Substitutions in an antibody Fv against flavodoxin

The target is a bacterial flavodoxin: MSNFFVRLLSSMFAFSLIMSGSSVASAATSDTLVVYFSATGNTRAMATTISSALGADRYEIVPLEPYSEEDLNYHNESCRANSEQKDPALRPKLKALDADLTRYKTVILAYPLWWAEEPRIIDTFVESYDFSGKTVVPVCTSGGSGIEKSIENIKKNIRGKPSFKDGNRFSSHVTADEFKSWYDSL

The starting Fv, numbered sequentially along each chain: VH: EVQLVESGGGVVQPGRSLRLSCAASGFTFSSYDMHWVRQAPGKGPEWVAVIFYDESHGHSADSVKGRFTISRDNSFNTLYLQMNSLGPEDTAVYYCARGSYDSEDIFSPFRLSFWGQGTLVTVSS VL: QSVLTQPPSVSGAPGQRVTISCTGSSSNIGWSGDVHWYQQLPGRAPKLLIFDAFILDSGVPDRFSGSKSGTSASLAITGLQTEDEAYYYCQSAARFLSVLVFGGGTKVTVL

Folding the sequences together gives this model.
Amino acid sequence: MSNFFVRLLSSMFAFSLIMSGSSVASAATSDTLVVYFSATGNTRAMATTISSALGADRYEIVPLEPYSEEDLNYHNESCRANSEQKDPALRPKLKALDADLTRYKTVILAYPLWWAEEPRIIDTFVESYDFSGKTVVPVCTSGGSGIEKSIENIKKNIRGKPSFKDGNRFSSHVTADEFKSWYDSL
Amino acid sequence: EVQLVESGGGVVQPGRSLRLSCAASGFTFSSYDMHWVRQAPGKGPEWVAVIFYDESHGHSADSVKGRFTISRDNSFNTLYLQMNSLGPEDTAVYYCARGSYDSEDIFSPFRLSFWGQGTLVTVSS
Amino acid sequence: QSVLTQPPSVSGAPGQRVTISCTGSSSNIGWSGDVHWYQQLPGRAPKLLIFDAFILDSGVPDRFSGSKSGTSASLAITGLQTEDEAYYYCQSAARFLSVLVFGGGTKVTVL
Repeated sequence: MSNFFVRLLSSMFAFSLIMSGSSVASAATSDTLVVYFSATGNTRAMATTISSALGADRYEIVPLEPYSEEDLNYHNESCRANSEQKDPALRPKLKALDADLTRYKTVILAYPLWWAEEPRIIDTFVESYDFSGKTVVPVCTSGGSGIEKSIENIKKNIRGKPSFKDGNRFSSHVTADEFKSWYDSL
Repeated sequence: EVQLVESGGGVVQPGRSLRLSCAASGFTFSSYDMHWVRQAPGKGPEWVAVIFYDESHGHSADSVKGRFTISRDNSFNTLYLQMNSLGPEDTAVYYCARGSYDSEDIFSPFRLSFWGQGTLVTVSS
Repeated sequence: QSVLTQPPSVSGAPGQRVTISCTGSSSNIGWSGDVHWYQQLPGRAPKLLIFDAFILDSGVPDRFSGSKSGTSASLAITGLQTEDEAYYYCQSAARFLSVLVFGGGTKVTVL
């Protein structure tokens, strides 16, 4: 490592320690991860706003087999998404197991609602990682359904028995101010 | 101001066709799923059909499947219902209705946030 | 007939409380929690009154309220007024079928 990099890192360490008292205490954003799944991009837009509002890191849950337009056509009763939701024990596979939750105290879990419940890929994720000692803040996008049934399901399946905050439903067009107002009230 | 104005109703003989239109204004039409709902005289509403905001997908009630086709034109803010093989059981006021504002996450129940005043279709021999 | 069952009529004097039941099943009200209510004044189109079982639409007076338990929902009107005389319809959706279902309606009569 060059002398320049060592000096820069030492300077950032010292500056970070001095700033830690003010920026970490006021922002608390280095301790938060936004974990999200998005099939059509709407939940990704919400998750992006949330991460920017908090200065949080993001992790996208990516299924091994992406959902096609046909898979999401819920007017077809037998489409993949409907078939998955009919089987609460189904676990669609993750593309990768490369998330690192160990650095975070708070996980914001963001997902769309499919027939008032979490997509089963969410259950795959919460069973694949250890959430011990963490605070989970669930948030969802939906066409009208509330988040409550999905939270019940996730609590039953999540590994490590973390604490849960109240969750909420937001529009994919949620503003940073709207989200922060709710988040600060928790 | 949100407005939905239905047109194309009238008196027709059994077996004939009608095409209903709904002109929308006062909101971003292309952001909403749109519905047709009908109400026979003295009866409660009956859902007829929905079409997605993106024009590509629609779904109809079993009672009209194969006879009615919902469509929309987002460039002209207009919803349509093509009604073929009409029978006396299709006599009703037909309402254009706006679905959920945020329909981005499919598979949710729909609320009908705004209704037009309706157009009367009478099927009589 | 209707998938959601409502009483055909209820009545009350001005100032009284009336309630309207909406009974469904596990395949509609029981699965989602999302129940919507519409008011239809004589000669008019239905208008959204309550959504998500509890939430008043914009401009709806707070003497209207909604509740839900299990496979049933209820609409209450307190301080009944003459302009409340109308038909009231509940609505939910059939799970996995993308089909909206309505109650048959309840006529509220103000005595």

All structures and binding changes described here come from computer predictions, and none was measured.

1. The first design made VH P109F in CDR-H3. The starting Fv had no reliable pose, so no contacts could be assigned to the proline. Predicted affinity for the target was essentially maintained, and the starting Fv stayed the current lead. The phenylalanine only grazed target G144, apparently too little to anchor the loop.

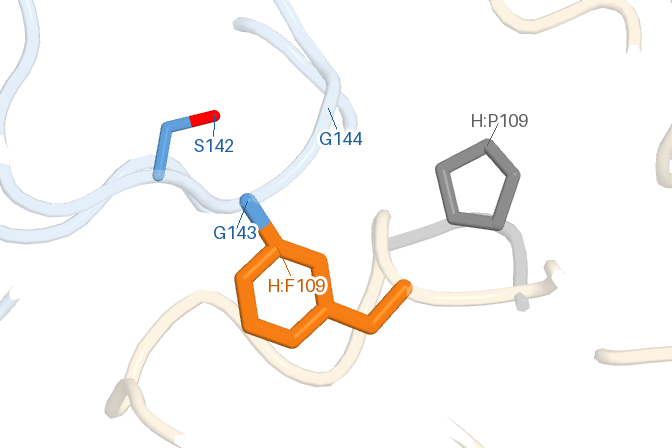
VH P109F near target S142, G143 and G144, with the old side chain gray, the new one orange and target residues blue. Each close-up shows one of several predicted models, with close polar atoms joined by dashes; the discussion ignores those that don't recur across predictions.

2. VH S108D replaced the neighboring serine, which likewise had no assignable contacts. Next to the starting Fv, this variant was predicted to bind far better, and it became the current lead. The aspartate lay against target G143 and hydrogen bonded to the backbone of G143 and G144. Glycine-rich loops often expose backbone NH groups that can cradle a carboxylate, which probably gave CDR-H3 a foothold.

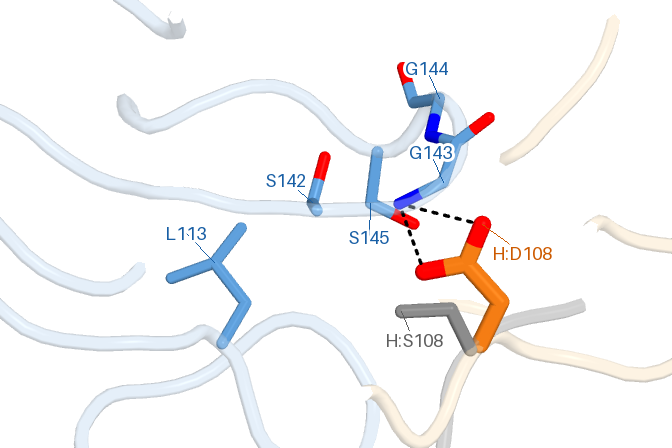
VH S108D with target L113 and the S142 to S145 loop.

3. VH R111P changed a CDR-H3 arginine that only brushed target G143, G144 and S145. Its modelled effect was to weaken binding greatly, and it was discarded. The proline made no lasting contact and the pose shifted, with VH Y101 leaving target G143 and VH D102 leaving target Y74. Proline may have distorted the loop, or the arginine may have been supporting it.

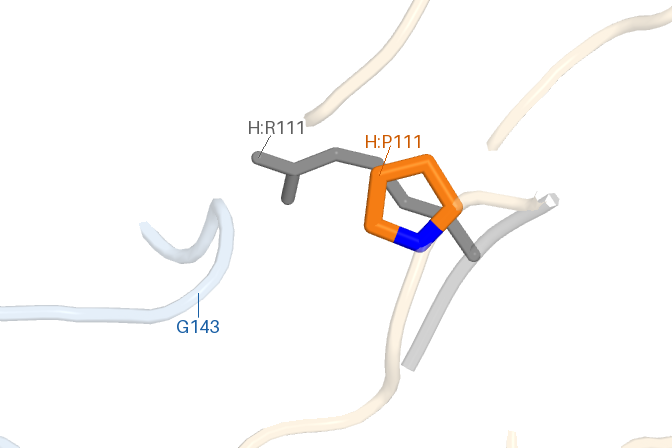
VH R111P near target G143.

4. Next came VL F51N, at a framework position where the phenylalanine rested on target G144. Relative to the current lead, predicted affinity was sharply lowered, so F51 stayed. The asparagine had no stable contact, and VL D52 lost its hydrogen bond to target S145, although VH D108 gained bonds there. A flat ring probably covers the glycine backbone in a way that a short amide cannot.

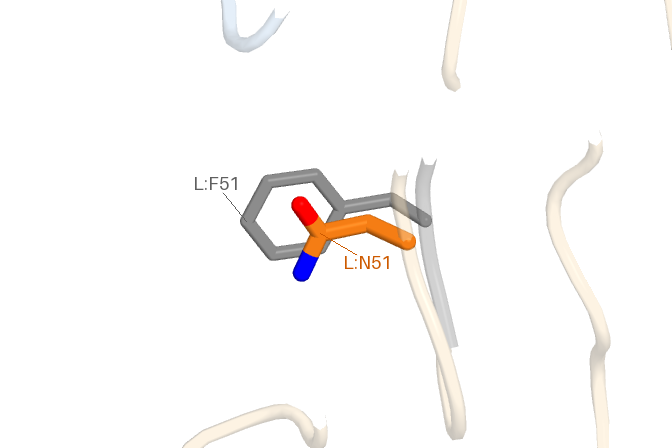
VL F51N, with no target residue close enough to be drawn.

5. VH F110Y added a hydroxyl to a CDR-H3 ring that packed against target Y74 and W115. As far as predicted binding went, the substitution was beneficial, and this design became the current lead. The tyrosine kept the W115 contact and met target H75 in place of Y74, both packing and hydrogen bonding with it. The likely advantage was adding a polar partner while preserving the aromatic surface.

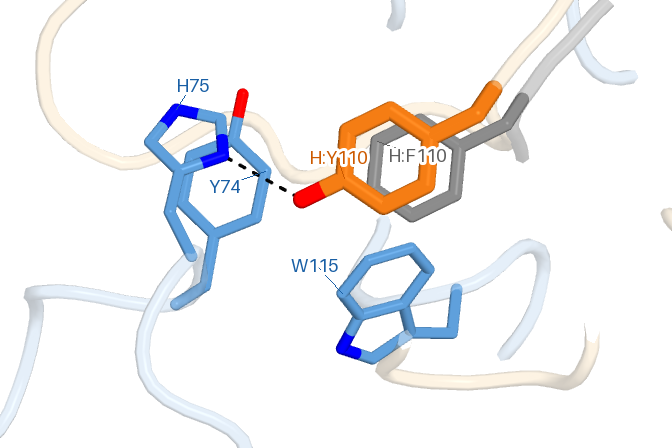
VH F110Y with target Y74, H75 and W115.

6. VH D108W replaced the aspartate that hydrogen bonded to the backbone of target G143 and G144. The variant's affinity was estimated to be far below that of the current lead, and it was dropped. Tryptophan still touched G143 but made neither backbone bond. The pose moved, and VH D102 lost its bonds to target Y74 and H75. Bulk seemed a poor replacement for a compact hydrogen bond acceptor.

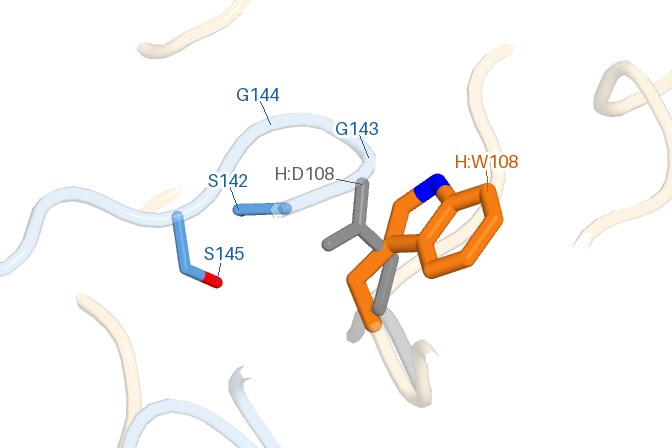
VH D108W beside target S142 through S145.

7. VH Y110G removed the side chain that contacted target H75 and W115. Computed affinity decreased steeply from that of the current lead, so the tyrosine was retained. Glycine had no persistent contact, and VH Y101 and D102 also lost interactions. Since both phenylalanine and tyrosine reached W115, the ring probably mattered, though glycine may also have loosened the loop.

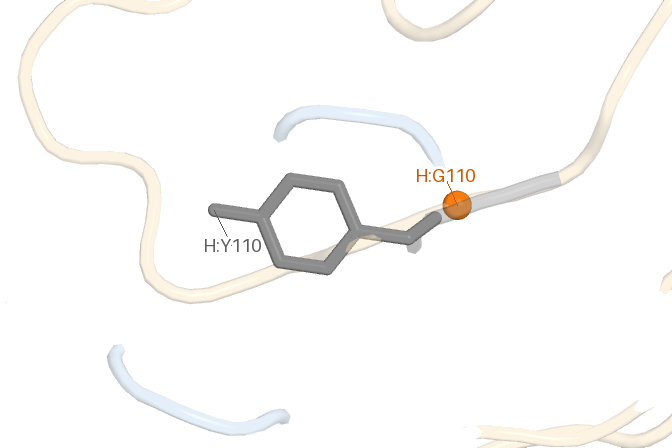
VH Y110G, with no target residue within drawing range.

8. VH D108G removed the carboxylate bound to the backbone of target G143 and G144. Next to the current lead, this design was predicted to bind much worse and was set aside. It gave no reliable pose. Serine, tryptophan and glycine had now all fared far worse than aspartate, pointing to the carboxylate, more than size, as the useful feature.

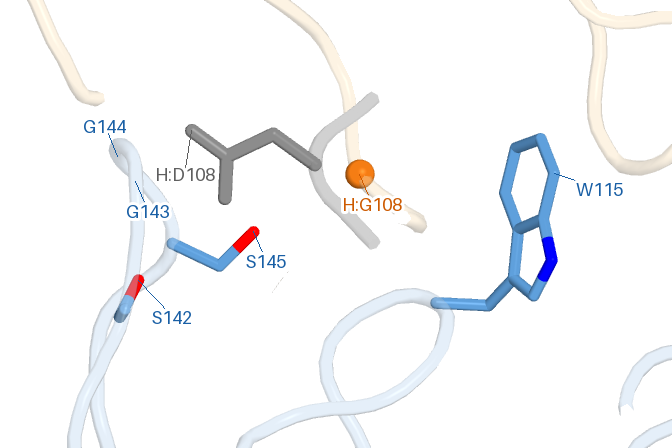
VH D108G with target W115 and S142 through S145.

9. VH F107Y altered a CDR-H3 residue whose ring sat among target L72, Y74, A81, W114 and W115, and whose backbone hydrogen bonded to that of L113 and W115. In the model it weakened binding severely, and F107 was kept. The complex no longer had a dependable pose. Unlike position 110, this largely hydrophobic pocket may have offered a hydroxyl neither room nor a partner.

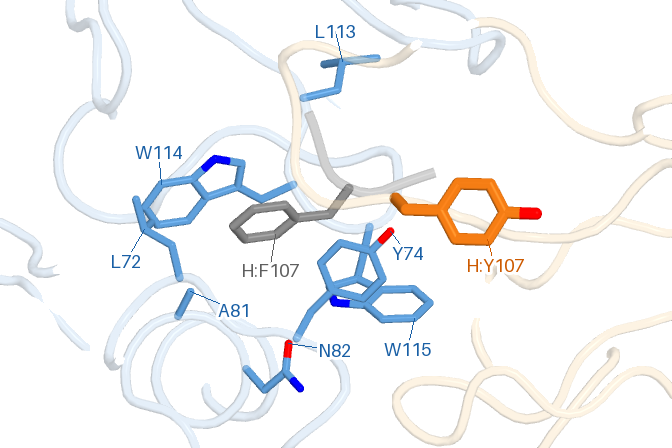
VH F107Y among target L72, Y74, A81, W114 and W115.

10. Then came VH D105Y in CDR-H3. The aspartate packed against target A39 and T40 and hydrogen bonded to the A39 backbone, while its own backbone bonded to W114. Predicted affinity was greatly lowered relative to the current lead, which stayed in place. In a shifted pose, the tyrosine lay on target S142 and G143 instead. VH I106 left target T141, and VH F107 lost its backbone bond to target L113. A second backbone-binding carboxylate had apparently been holding the loop in register.

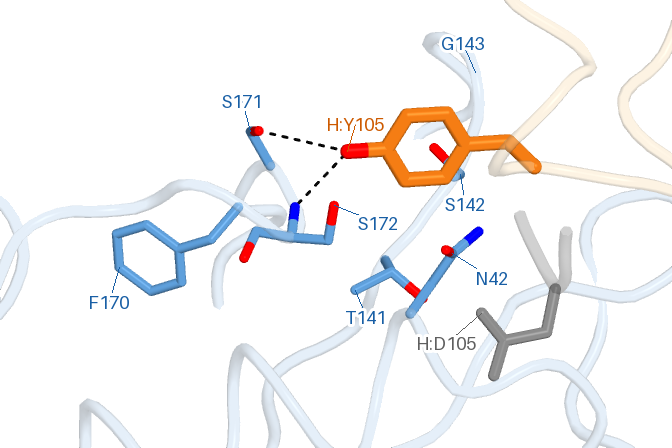
VH D105Y near target N42, T141, S142 and G143.

11. VH R111L returned to the arginine that skimmed target G143 to S145. For modelled binding it was strongly detrimental, and it was not kept. Leucine made no consistent contact, while VH Y101 lost target G143 and VH D102 lost its bonds to Y74 and H75. Proline's rigidity could therefore not be the whole story at this position. Arginine may organize the acidic CDR-H3, but its faint target contacts did not explain losses this large.

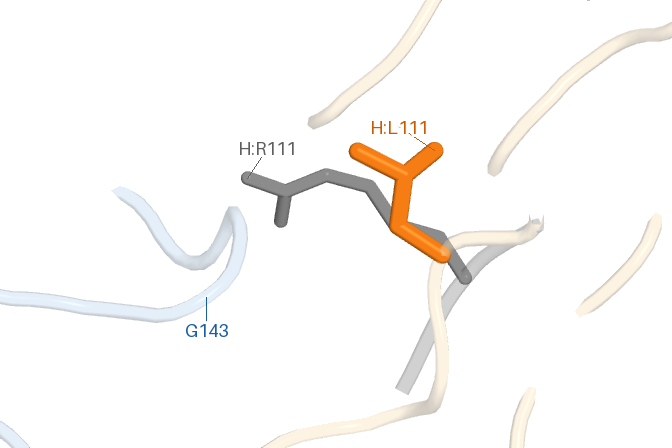
VH R111L near target G143.

12. VH Y101R replaced a CDR-H3 tyrosine lying on target G143. Affinity was estimated to be much lower than that of the current lead, so Y101 remained. The arginine just reached target H173, and other contacts disappeared, including VH D102 with target H75 and VL R95 with target W115. As at VL 51, a ring seemed better suited to covering a glycine.

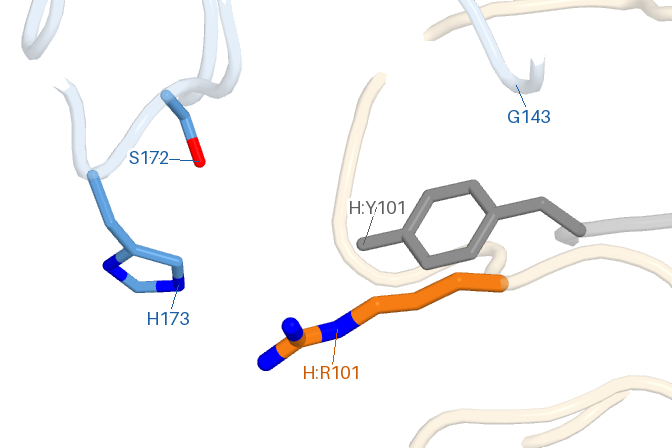
VH Y101R with target G143, S172 and H173.

13. VH D102M changed the CDR-H3 aspartate that packed against target Y74 and hydrogen bonded to Y74 and H75. Predicted affinity increased, and this design became the current lead. Methionine kept the Y74 packing without those bonds. VH D33 now hydrogen bonded to Y74, VH Y53 packed against it, and VH D108 gained a bond to the target S145 backbone. A flexible nonpolar side chain plausibly suited the Y74 ring while freeing its hydroxyl for another partner.

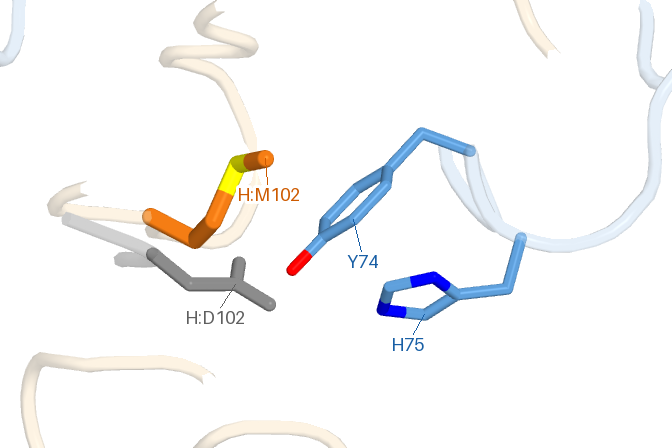
VH D102M with target Y74 and H75.

14. VL W31F shrank a CDR-L1 ring that touched target W115. The variant was predicted to bind about as well as the current lead, which was left unchanged. Phenylalanine made no steady contact, and VL F96 lost its packing against target E77. These contacts probably contributed little, perhaps because other residues also covered W115.

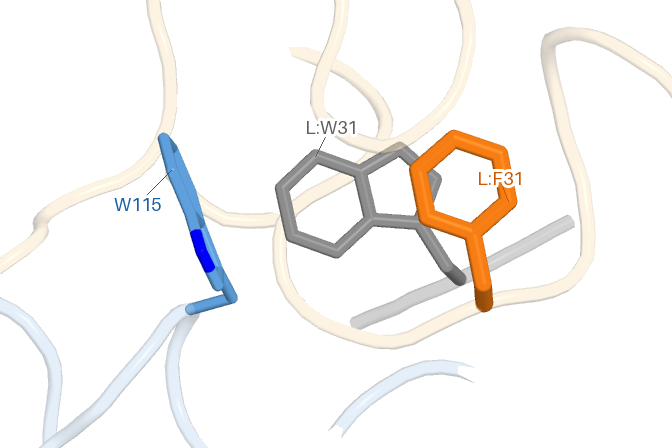
VL W31F near target W115.

The best design overall was number 13, combining VH S108D, F110Y and D102M. It had a confidently modelled interface and was predicted to bind far better than the starting Fv.

Its sequence: VH: EVQLVESGGGVVQPGRSLRLSCAASGFTFSSYDMHWVRQAPGKGPEWVAVIFYDESHGHSADSVKGRFTISRDNSFNTLYLQMNSLGPEDTAVYYCARGSYMSEDIFDPYRLSFWGQGTLVTVSS VL: QSVLTQPPSVSGAPGQRVTISCTGSSSNIGWSGDVHWYQQLPGRAPKLLIFDAFILDSGVPDRFSGSKSGTSASLAITGLQTEDEAYYYCQSAARFLSVLVFGGGTKVTVL

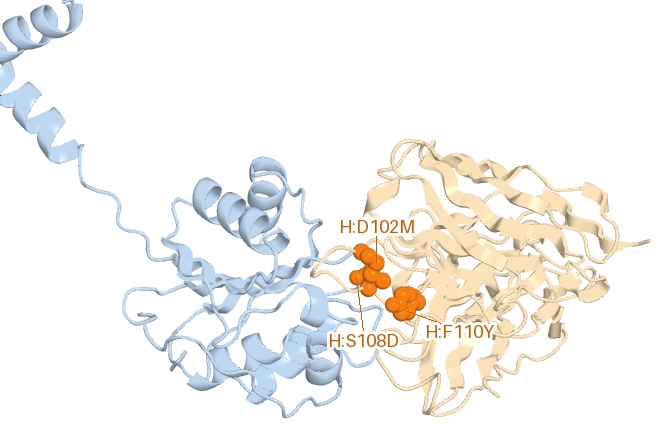
The final complex, with the target pale blue, the Fv pale orange and side chains that differ from the start as orange spheres.

The predictions favor a binder that offers aspartates to the target's loop backbones: VH D108 for G143 to S145, and VH D105 for A39 and T40. They also favor rings over the target's glycines, with VH Y101 on G143 and VL F51 on G144.

Around the target's aromatic residues, the preferences are phenylalanine at VH 107 among L72, Y74, W114 and W115, methionine at VH 102 against Y74, and tyrosine at VH 110 against W115. The tyrosine's hydrogen bond to H75 was absent from the final model, so it may not be essential. VH R111 is worth keeping despite its sparse contacts, whereas VH 109 and VL 31 each tolerated phenylalanine.

By these predictions, the things to avoid are bulky aromatics in place of either anchoring aspartate, glycine at VH 108 or 110, a hydroxyl on the VH 107 ring, and non-aromatic polar replacements for the rings that cover the glycine loop.